# Antibody recognition of the UBX domain of plant UBX domain-containing protein 1

The target is the UBX domain of plant UBX domain-containing protein 1 from Arabidopsis thaliana. Its binding site combines proline-containing loops, exposed backbone and a strand bearing arginines.

Target sequence: SKLTKAVIRVRFPDNHTLEATFHPSEKIQGLIDLVKRVVAHPDVPFYLYTTPPKKQIKDFSQDFYSAGFVPGAIVYF

Starting binder, an antibody Fv: VH: EVQLVESGGGLVQPGGSLRLSCAASGFDFSLFTMNWVRQAPGKGLEWVGQIRSKPHSYTTHYAESVKGRFTISRDDSKNSLYLQMNSLKTEDTAVYYCARSHGHFPEYFYWGQGTTVTVSS VL: DIVMTQTPLSLSVTPGQPASISCKSSQSLLELGLDGYLNWVLQKPGQSPQRLIYEISKRDSGVPDRFSGSGSGTDFTLKISRVEAEDVGVYYCMQQGDKITFGQGTKLEIK

Co-folded model of the target and the binder:
């Protein structure tokens, strides 16, 4: 198929948006690691969630395809 | 180019059954939620139901007006969406559209062209 | 279920004049995490529906910039800065949550 990526838009409470592109077979852990590199306090615990409905992302070993994030997803900090 | 082409519409008597199809092309069908939306003559748009993609366990949802009478299914190997309509009523007369959506990525919504169902004696 | 209520249901506009259509949701889309899932759809006479605006304010490809969307929470607005003859049709707001729901539609006519 023509679709070979997962475009993830991370929305932060201050309305900043981080956009990153992953291969569909990459693990969700890669998104978590990326967010840790860009936040002001990387040692403070955080979680990401999707809507609708509001659902915390918990399985970081799942790939982007299996998580339903292909061709993209909006996730919230 | 994205295409959604509905077929199977026609004239059917009240109490009858009809099966609609929607053939998808130009995108990876397996990634998307698929929807049926209908429009009665001279009326507005009414969502009929949906079937989610494989990562979401093919979960279905229906409008109350059709629950128990209509069944949505899909065949990802044929890029096809189906609507089985049973116990048809005159108020089911409408143009039926299939529509592509994505639960987490709203920019990918896309409308089909419609197929007409007439339920009349 | 989320009920979407449009006003007005009918609008007659002189060419070149602005038009404004309101859509209210029965529940806050922001509180439900659905504020990025509000769309505006146009159905021109004799045609299938087509998307105009997604994510409250983003214009779909090919949509002129005289169309703008705004709003948050329960109140959303579509504006046409200068109505043209090609804009006639019925406009629907649509929320794209667990179930999709539409407003009643607003018929736009040229006076």

All structures and binding effects described here are computed predictions, and none is measured. Binder residues carry H: for the heavy chain or L: for the light chain, while target residues have no prefix. Numbering is sequential along each chain.

In the starting model, H:His104 of CDR-H3 lies against Thr50, Phe69 and Ala73 and hydrogen-bonds to the backbone of Thr51. Its own backbone pairs with that of Ile74. Hydrophobic side chains cover Pro52 and Pro71, while H:Glu107 and L:Glu55 form salt bridges with Arg9. Each mutant is compared with the parent sequence, meaning the best design so far.

## Asparagine in place of H:His104, phenylalanine in place of H:Pro106

With these edits, predicted binding is diminished. H:Asn104 hydrogen-bonds to Tyr76 but gives up the histidine's packing and backbone bonds, and H:Phe106 loses the proline's contact with Ile74. The original pair probably holds CDR-H3 against the target strand, although their contributions cannot be separated.

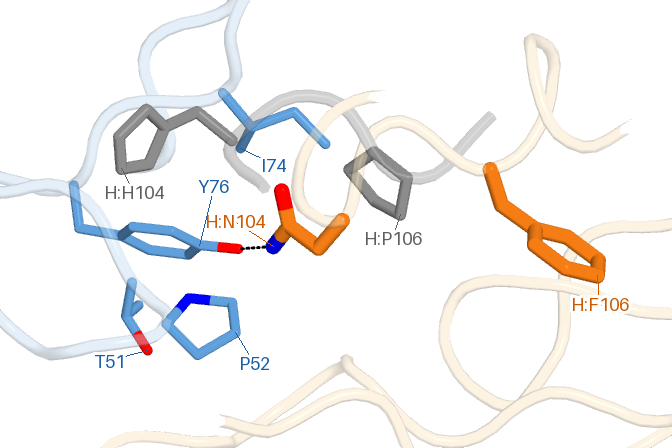
Asparagine at H:104 and phenylalanine at H:106 near Thr51, Pro52, Ile74 and Tyr76, with the old binder overlaid on the new pose, old side chains gray, new ones orange and target residues blue. Here and below, any dashes link polar atoms that lie close in one sampled model; the text counts only contacts that most of the models share.

## Asparagine in place of H:His102, proline in place of L:Gly33, leucine in place of L:Tyr37

Once these edits are made, binding is expected to decrease. In the parent sequence, H:His102 hydrogen-bonds to the Val70 backbone, and both light-chain residues bond to Thr51. The mutant cannot be placed reliably on the target, so its contacts are unknown. Proline lacks a backbone NH and leucine a hydroxyl, which may cost the bonds to Thr51.

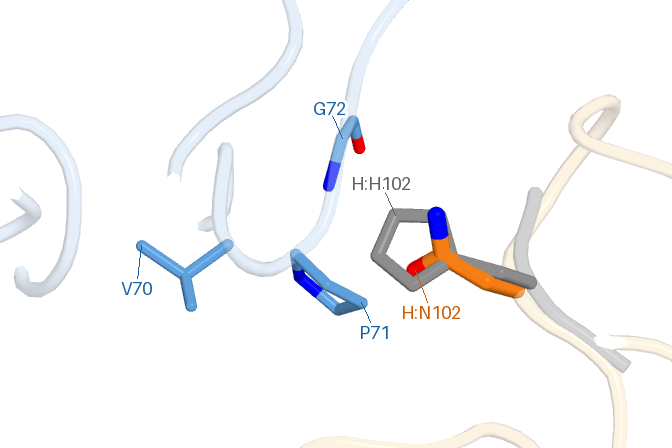
Asparagine in place of H:His102 near Val70, Pro71 and Gly72, with the old binder overlaid on the new pose.

## Tyrosine in place of H:His56

If this tyrosine enters CDR-H2, the prediction is improved binding. The histidine only grazes Ala67 and Gly68, whereas tyrosine rests on Gly68 and hydrogen-bonds to its backbone. Glycine leaves the main chain accessible, which plausibly suits a longer aromatic residue with a polar tip. The edit is carried forward.

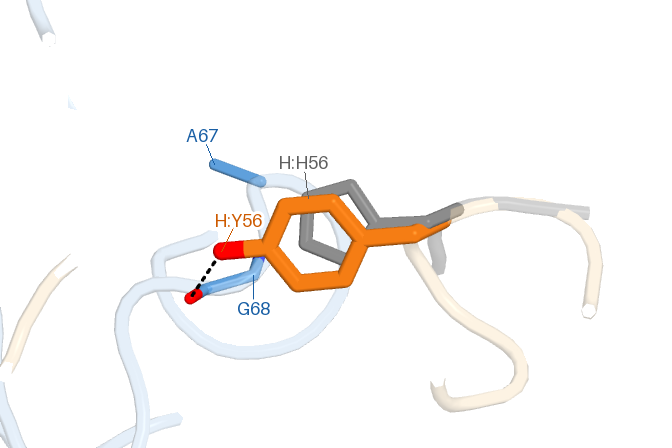
Tyrosine in place of H:His56, beside Ala67 and Gly68.

## Tyrosine in place of H:Pro55, methionine in place of L:Gly33, glutamine in place of L:Lys58

In this mutant, modelled binding is diminished. H:Tyr55 bonds to the Tyr65 backbone, L:Met33 reaches Tyr49, Thr51, Lys54 and Tyr76, and L:Gln58 removes a positive charge near Arg9. However, H:Tyr56 loses its hold on Gly68, and H:Leu31 leaves Val70. These losses may outweigh the new contacts.

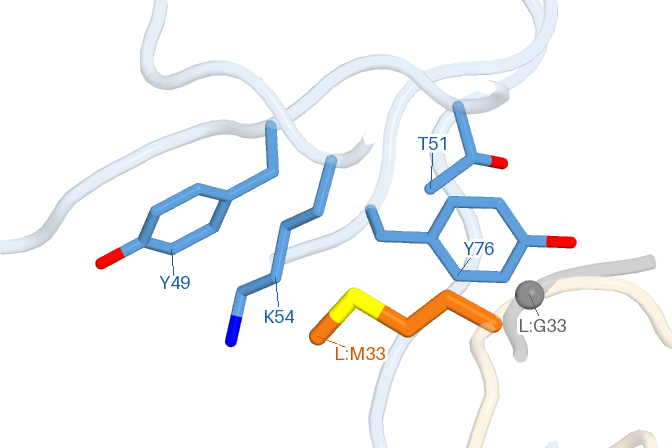
Methionine in place of L:Gly33, with Tyr49, Thr51, Lys54 and Tyr76.

## Serine in place of H:His102, alanine in place of H:Phe105

With both edits in CDR-H3, binding is expected to increase. H:Ser102 gives up the bond to Val70 and merely brushes Gly72. H:Ala105 retains only Gly72 from the phenylalanine's contacts with Arg9, Pro71, Gly72 and Ala73. The contacts do not explain the gain, though smaller residues might let the loop settle more easily. Both edits join the parent sequence.

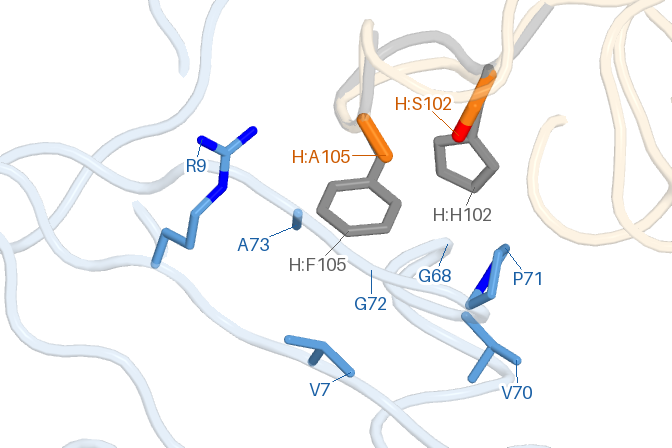
Alanine at H:105 and serine at H:102, with Val7, Arg9, Gly68 and Val70 through Ala73.

## Leucine in place of H:Ala105

If leucine is introduced here, the computed result is impaired binding. It adds Ala73 to the Gly72 contact, and H:Asp28 gains a salt bridge with Lys2, but H:Pro55 leaves Gly68. Together with the preceding mutant, this suggests that bulk at H:105 is unhelpful even when it touches more of the target.

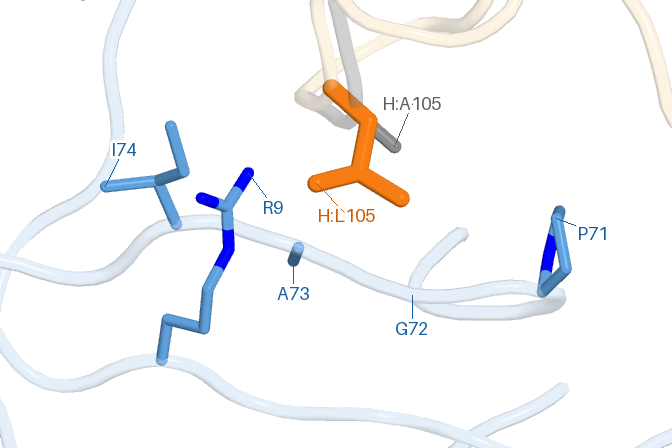
Leucine in place of H:Ala105, with Arg9 and Pro71 through Ile74.

## Threonine in place of H:Asp28, isoleucine in place of H:Leu31, methionine in place of H:Pro55

In this mutant, predicted binding is greatly diminished. Position H:28 has no stable contact before or after. H:Ile31 keeps Tyr65 and Val70 but loses Pro71, while H:Met55 keeps Tyr65 but loses Gly68. H:Tyr56 also detaches from Gly68, as it does in the earlier mutant lacking H:Pro55, so the rigid proline may position its neighbour.

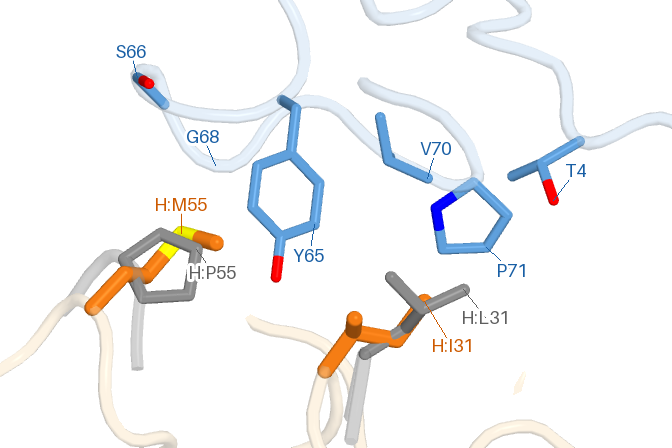
Isoleucine at H:31 and methionine at H:55, with Thr4, Tyr65, Ser66, Gly68, Val70 and Pro71.

## Asparagine in place of H:Ser102, aspartate in place of L:Leu32, valine in place of L:Asp98

Once these edits are combined, binding is expected to increase slightly. L:Val98 sits against Pro52 and Pro53, which the aspartate scarcely reaches. H:Asn102 skims Val70 through Gly72, L:Asp32 comes just within reach of Thr51, and H:Ala105 loses Gly72. A nonpolar partner for the proline rings is a plausible benefit, but no edit is isolated. All three are carried forward.

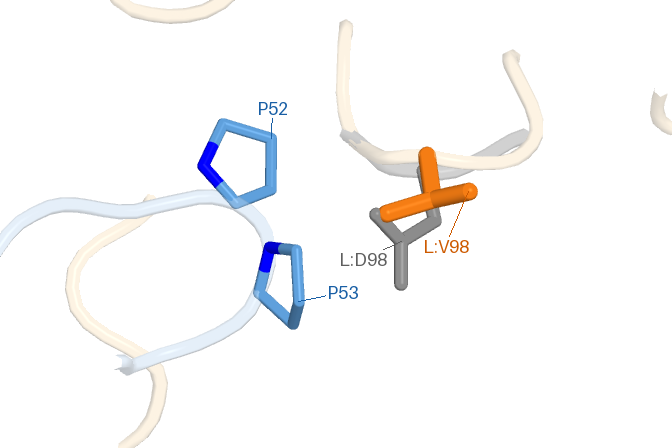
Valine in place of L:Asp98, beside Pro52 and Pro53.

## Asparagine in place of H:Asp28

If this amide is introduced, the prediction is essentially no change. Aspartate grazes Ser1 and Lys2, and asparagine grazes Lys2 and Thr4. New contacts elsewhere, including a hydrogen bond from L:Asp35 to Tyr76, bring no clear advantage. The charge at H:28 appears dispensable, and the parent sequence stands.

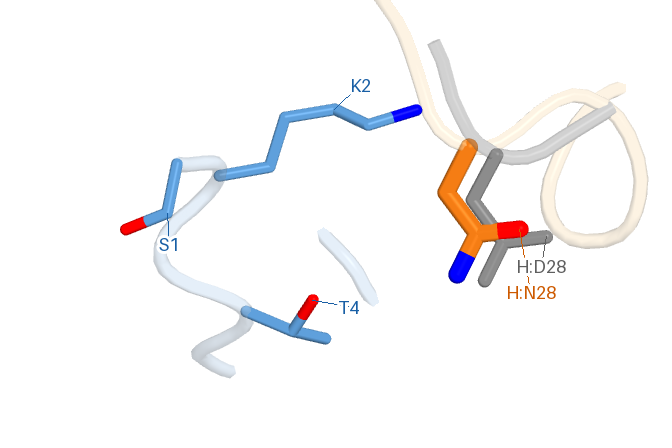
Asparagine in place of H:Asp28, near Ser1, Lys2 and Thr4.

## Glutamine in place of each of H:Leu31, H:Pro106 and H:Glu107

With these glutamines, modelled binding is sharply diminished. H:Gln31 bonds to Thr4 but abandons Tyr65 and Pro71. H:Gln106 loses Ile74, and H:Gln107 reduces the Arg9 salt bridge to a hydrogen bond. L:Leu34 and L:Tyr37 also release Pro52. The new polar contacts seem a poor exchange for hydrophobic packing and charge pairing.

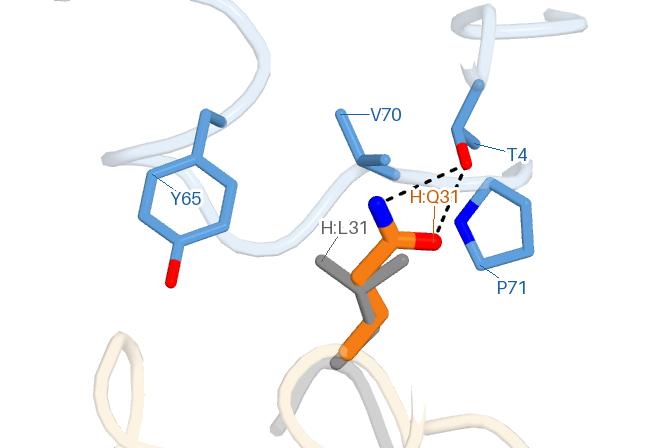
Glutamine in place of H:Leu31, with Thr4, Tyr65, Val70 and Pro71.

## Serine in place of L:Gly97

Once serine occupies this CDR-L3 position, binding is expected to fall far below that of the parent sequence. It presses on Pro52, which glycine hardly meets. Elsewhere, H:His104 and H:Tyr56 lose their bonds to the backbones of Thr51 and Gly68, respectively, and H:Leu31 loses Pro71. In this sequence context, the added side chain may shift the whole binder on the target.

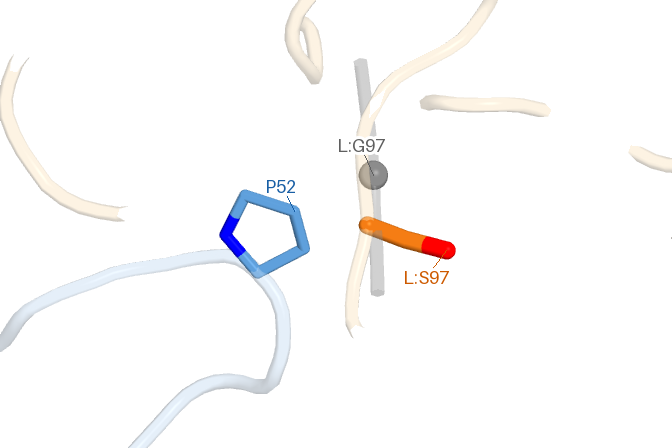
Serine in place of L:Gly97, beside Pro52.

## Alanine in place of L:Gly36, serine in place of L:Gly97

If both are introduced, predicted binding is about unchanged. L:Ala36 lightly meets Arg11, Ile74 and Tyr76, where glycine has no lasting contact. L:Ser97 now only brushes Pro52, and the heavy-chain bonds to Thr51 and Gly68 survive. Alanine thus appears to offset the serine's cost, perhaps by changing how the light chain sits. Neither edit is kept.

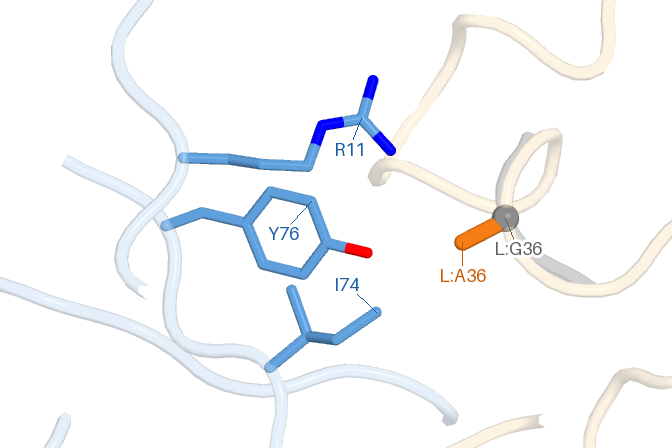
Alanine in place of L:Gly36, with Arg11, Ile74 and Tyr76.

## Tyrosine in place of L:Val98

In this mutant, computed binding is preserved. Tyrosine covers Pro52 and Pro53 as valine does, and the heavy chain gains packing on Thr4 and Gly72, while L:Tyr37 loses its bond to Thr51. The prolines seem to accept either an aliphatic or an aromatic partner. Valine remains in the parent sequence.

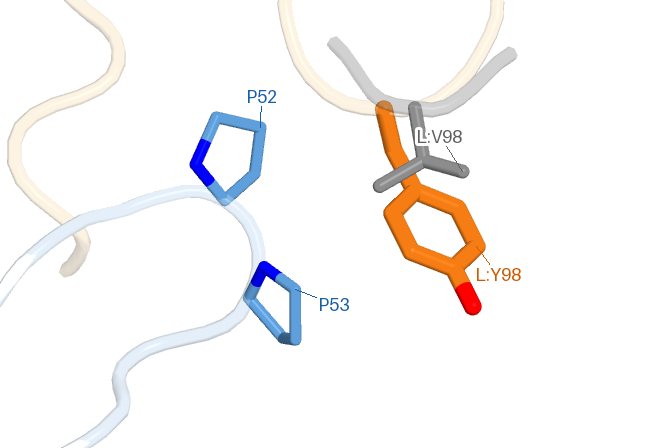
Tyrosine in place of L:Val98, beside Pro52 and Pro53.

## Tryptophan in place of H:Phe32, isoleucine in place of L:Gly97

With this pair, binding is expected to decrease greatly. In the parent sequence, H:Phe32 rests on Pro71 and L:Gly97 lies at the edge of Pro52. The mutant yields no dependable bound structure. Crowding at either proline is possible, but there are no contacts to confirm it.

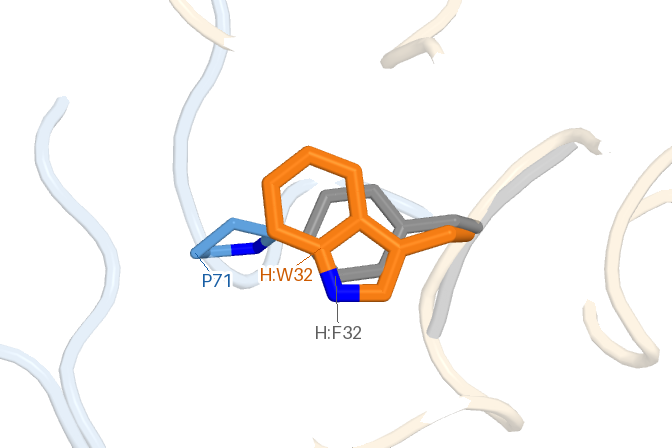
Tryptophan in place of H:Phe32, with Pro71.

## What the target wants from a binder

The best design is the mutant combining H:Tyr56, H:Asn102, H:Ala105, L:Asp32 and L:Val98. Its predicted binding is far better than that of the starting Fv, and its interface is modelled with moderate confidence.

Final sequence: VH: EVQLVESGGGLVQPGGSLRLSCAASGFDFSLFTMNWVRQAPGKGLEWVGQIRSKPYSYTTHYAESVKGRFTISRDDSKNSLYLQMNSLKTEDTAVYYCARSNGHAPEYFYWGQGTTVTVSS VL: DIVMTQTPLSLSVTPGQPASISCKSSQSLLEDGLDGYLNWVLQKPGQSPQRLIYEISKRDSGVPDRFSGSGSGTDFTLKISRVEAEDVGVYYCMQQGVKITFGQGTKLEIK

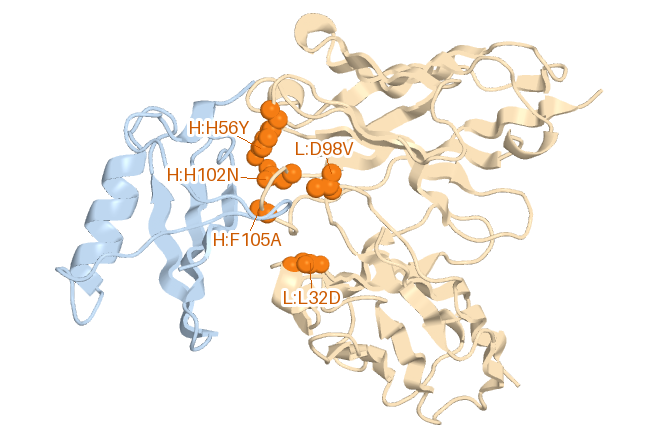
The final complex, with the target pale blue, the binder pale orange and side chains that differ from the start as orange spheres.

The predictions favor hydrogen bonds to exposed target backbone, made by histidine at H:104 with Thr51 and Ile74, tyrosine at L:37 with Thr51, and tyrosine at H:56 with Gly68. They also favor nonpolar cover for the prolines: H:Leu31, H:Phe32 and H:Tyr108 around Pro71, and L:Leu34, L:Tyr37 and either valine or tyrosine at L:98 around Pro52. Acidic residues meet the arginines, with H:Glu107 and L:Glu55 at Arg9 and L:Asp35 at Arg11. Several of these preferences rest only on modelled contacts or grouped edits, as does the case for keeping H:Pro55 and H:Pro106.

Small residues are favored at H:105, where alanine outperforms leucine, and at L:97, where glycine is safest and serine is tolerated only alongside L:Ala36. Above all, the predictions discourage edits that add local contact at the expense of the backbone hydrogen bonds to Gly68, Thr51 and Ile74.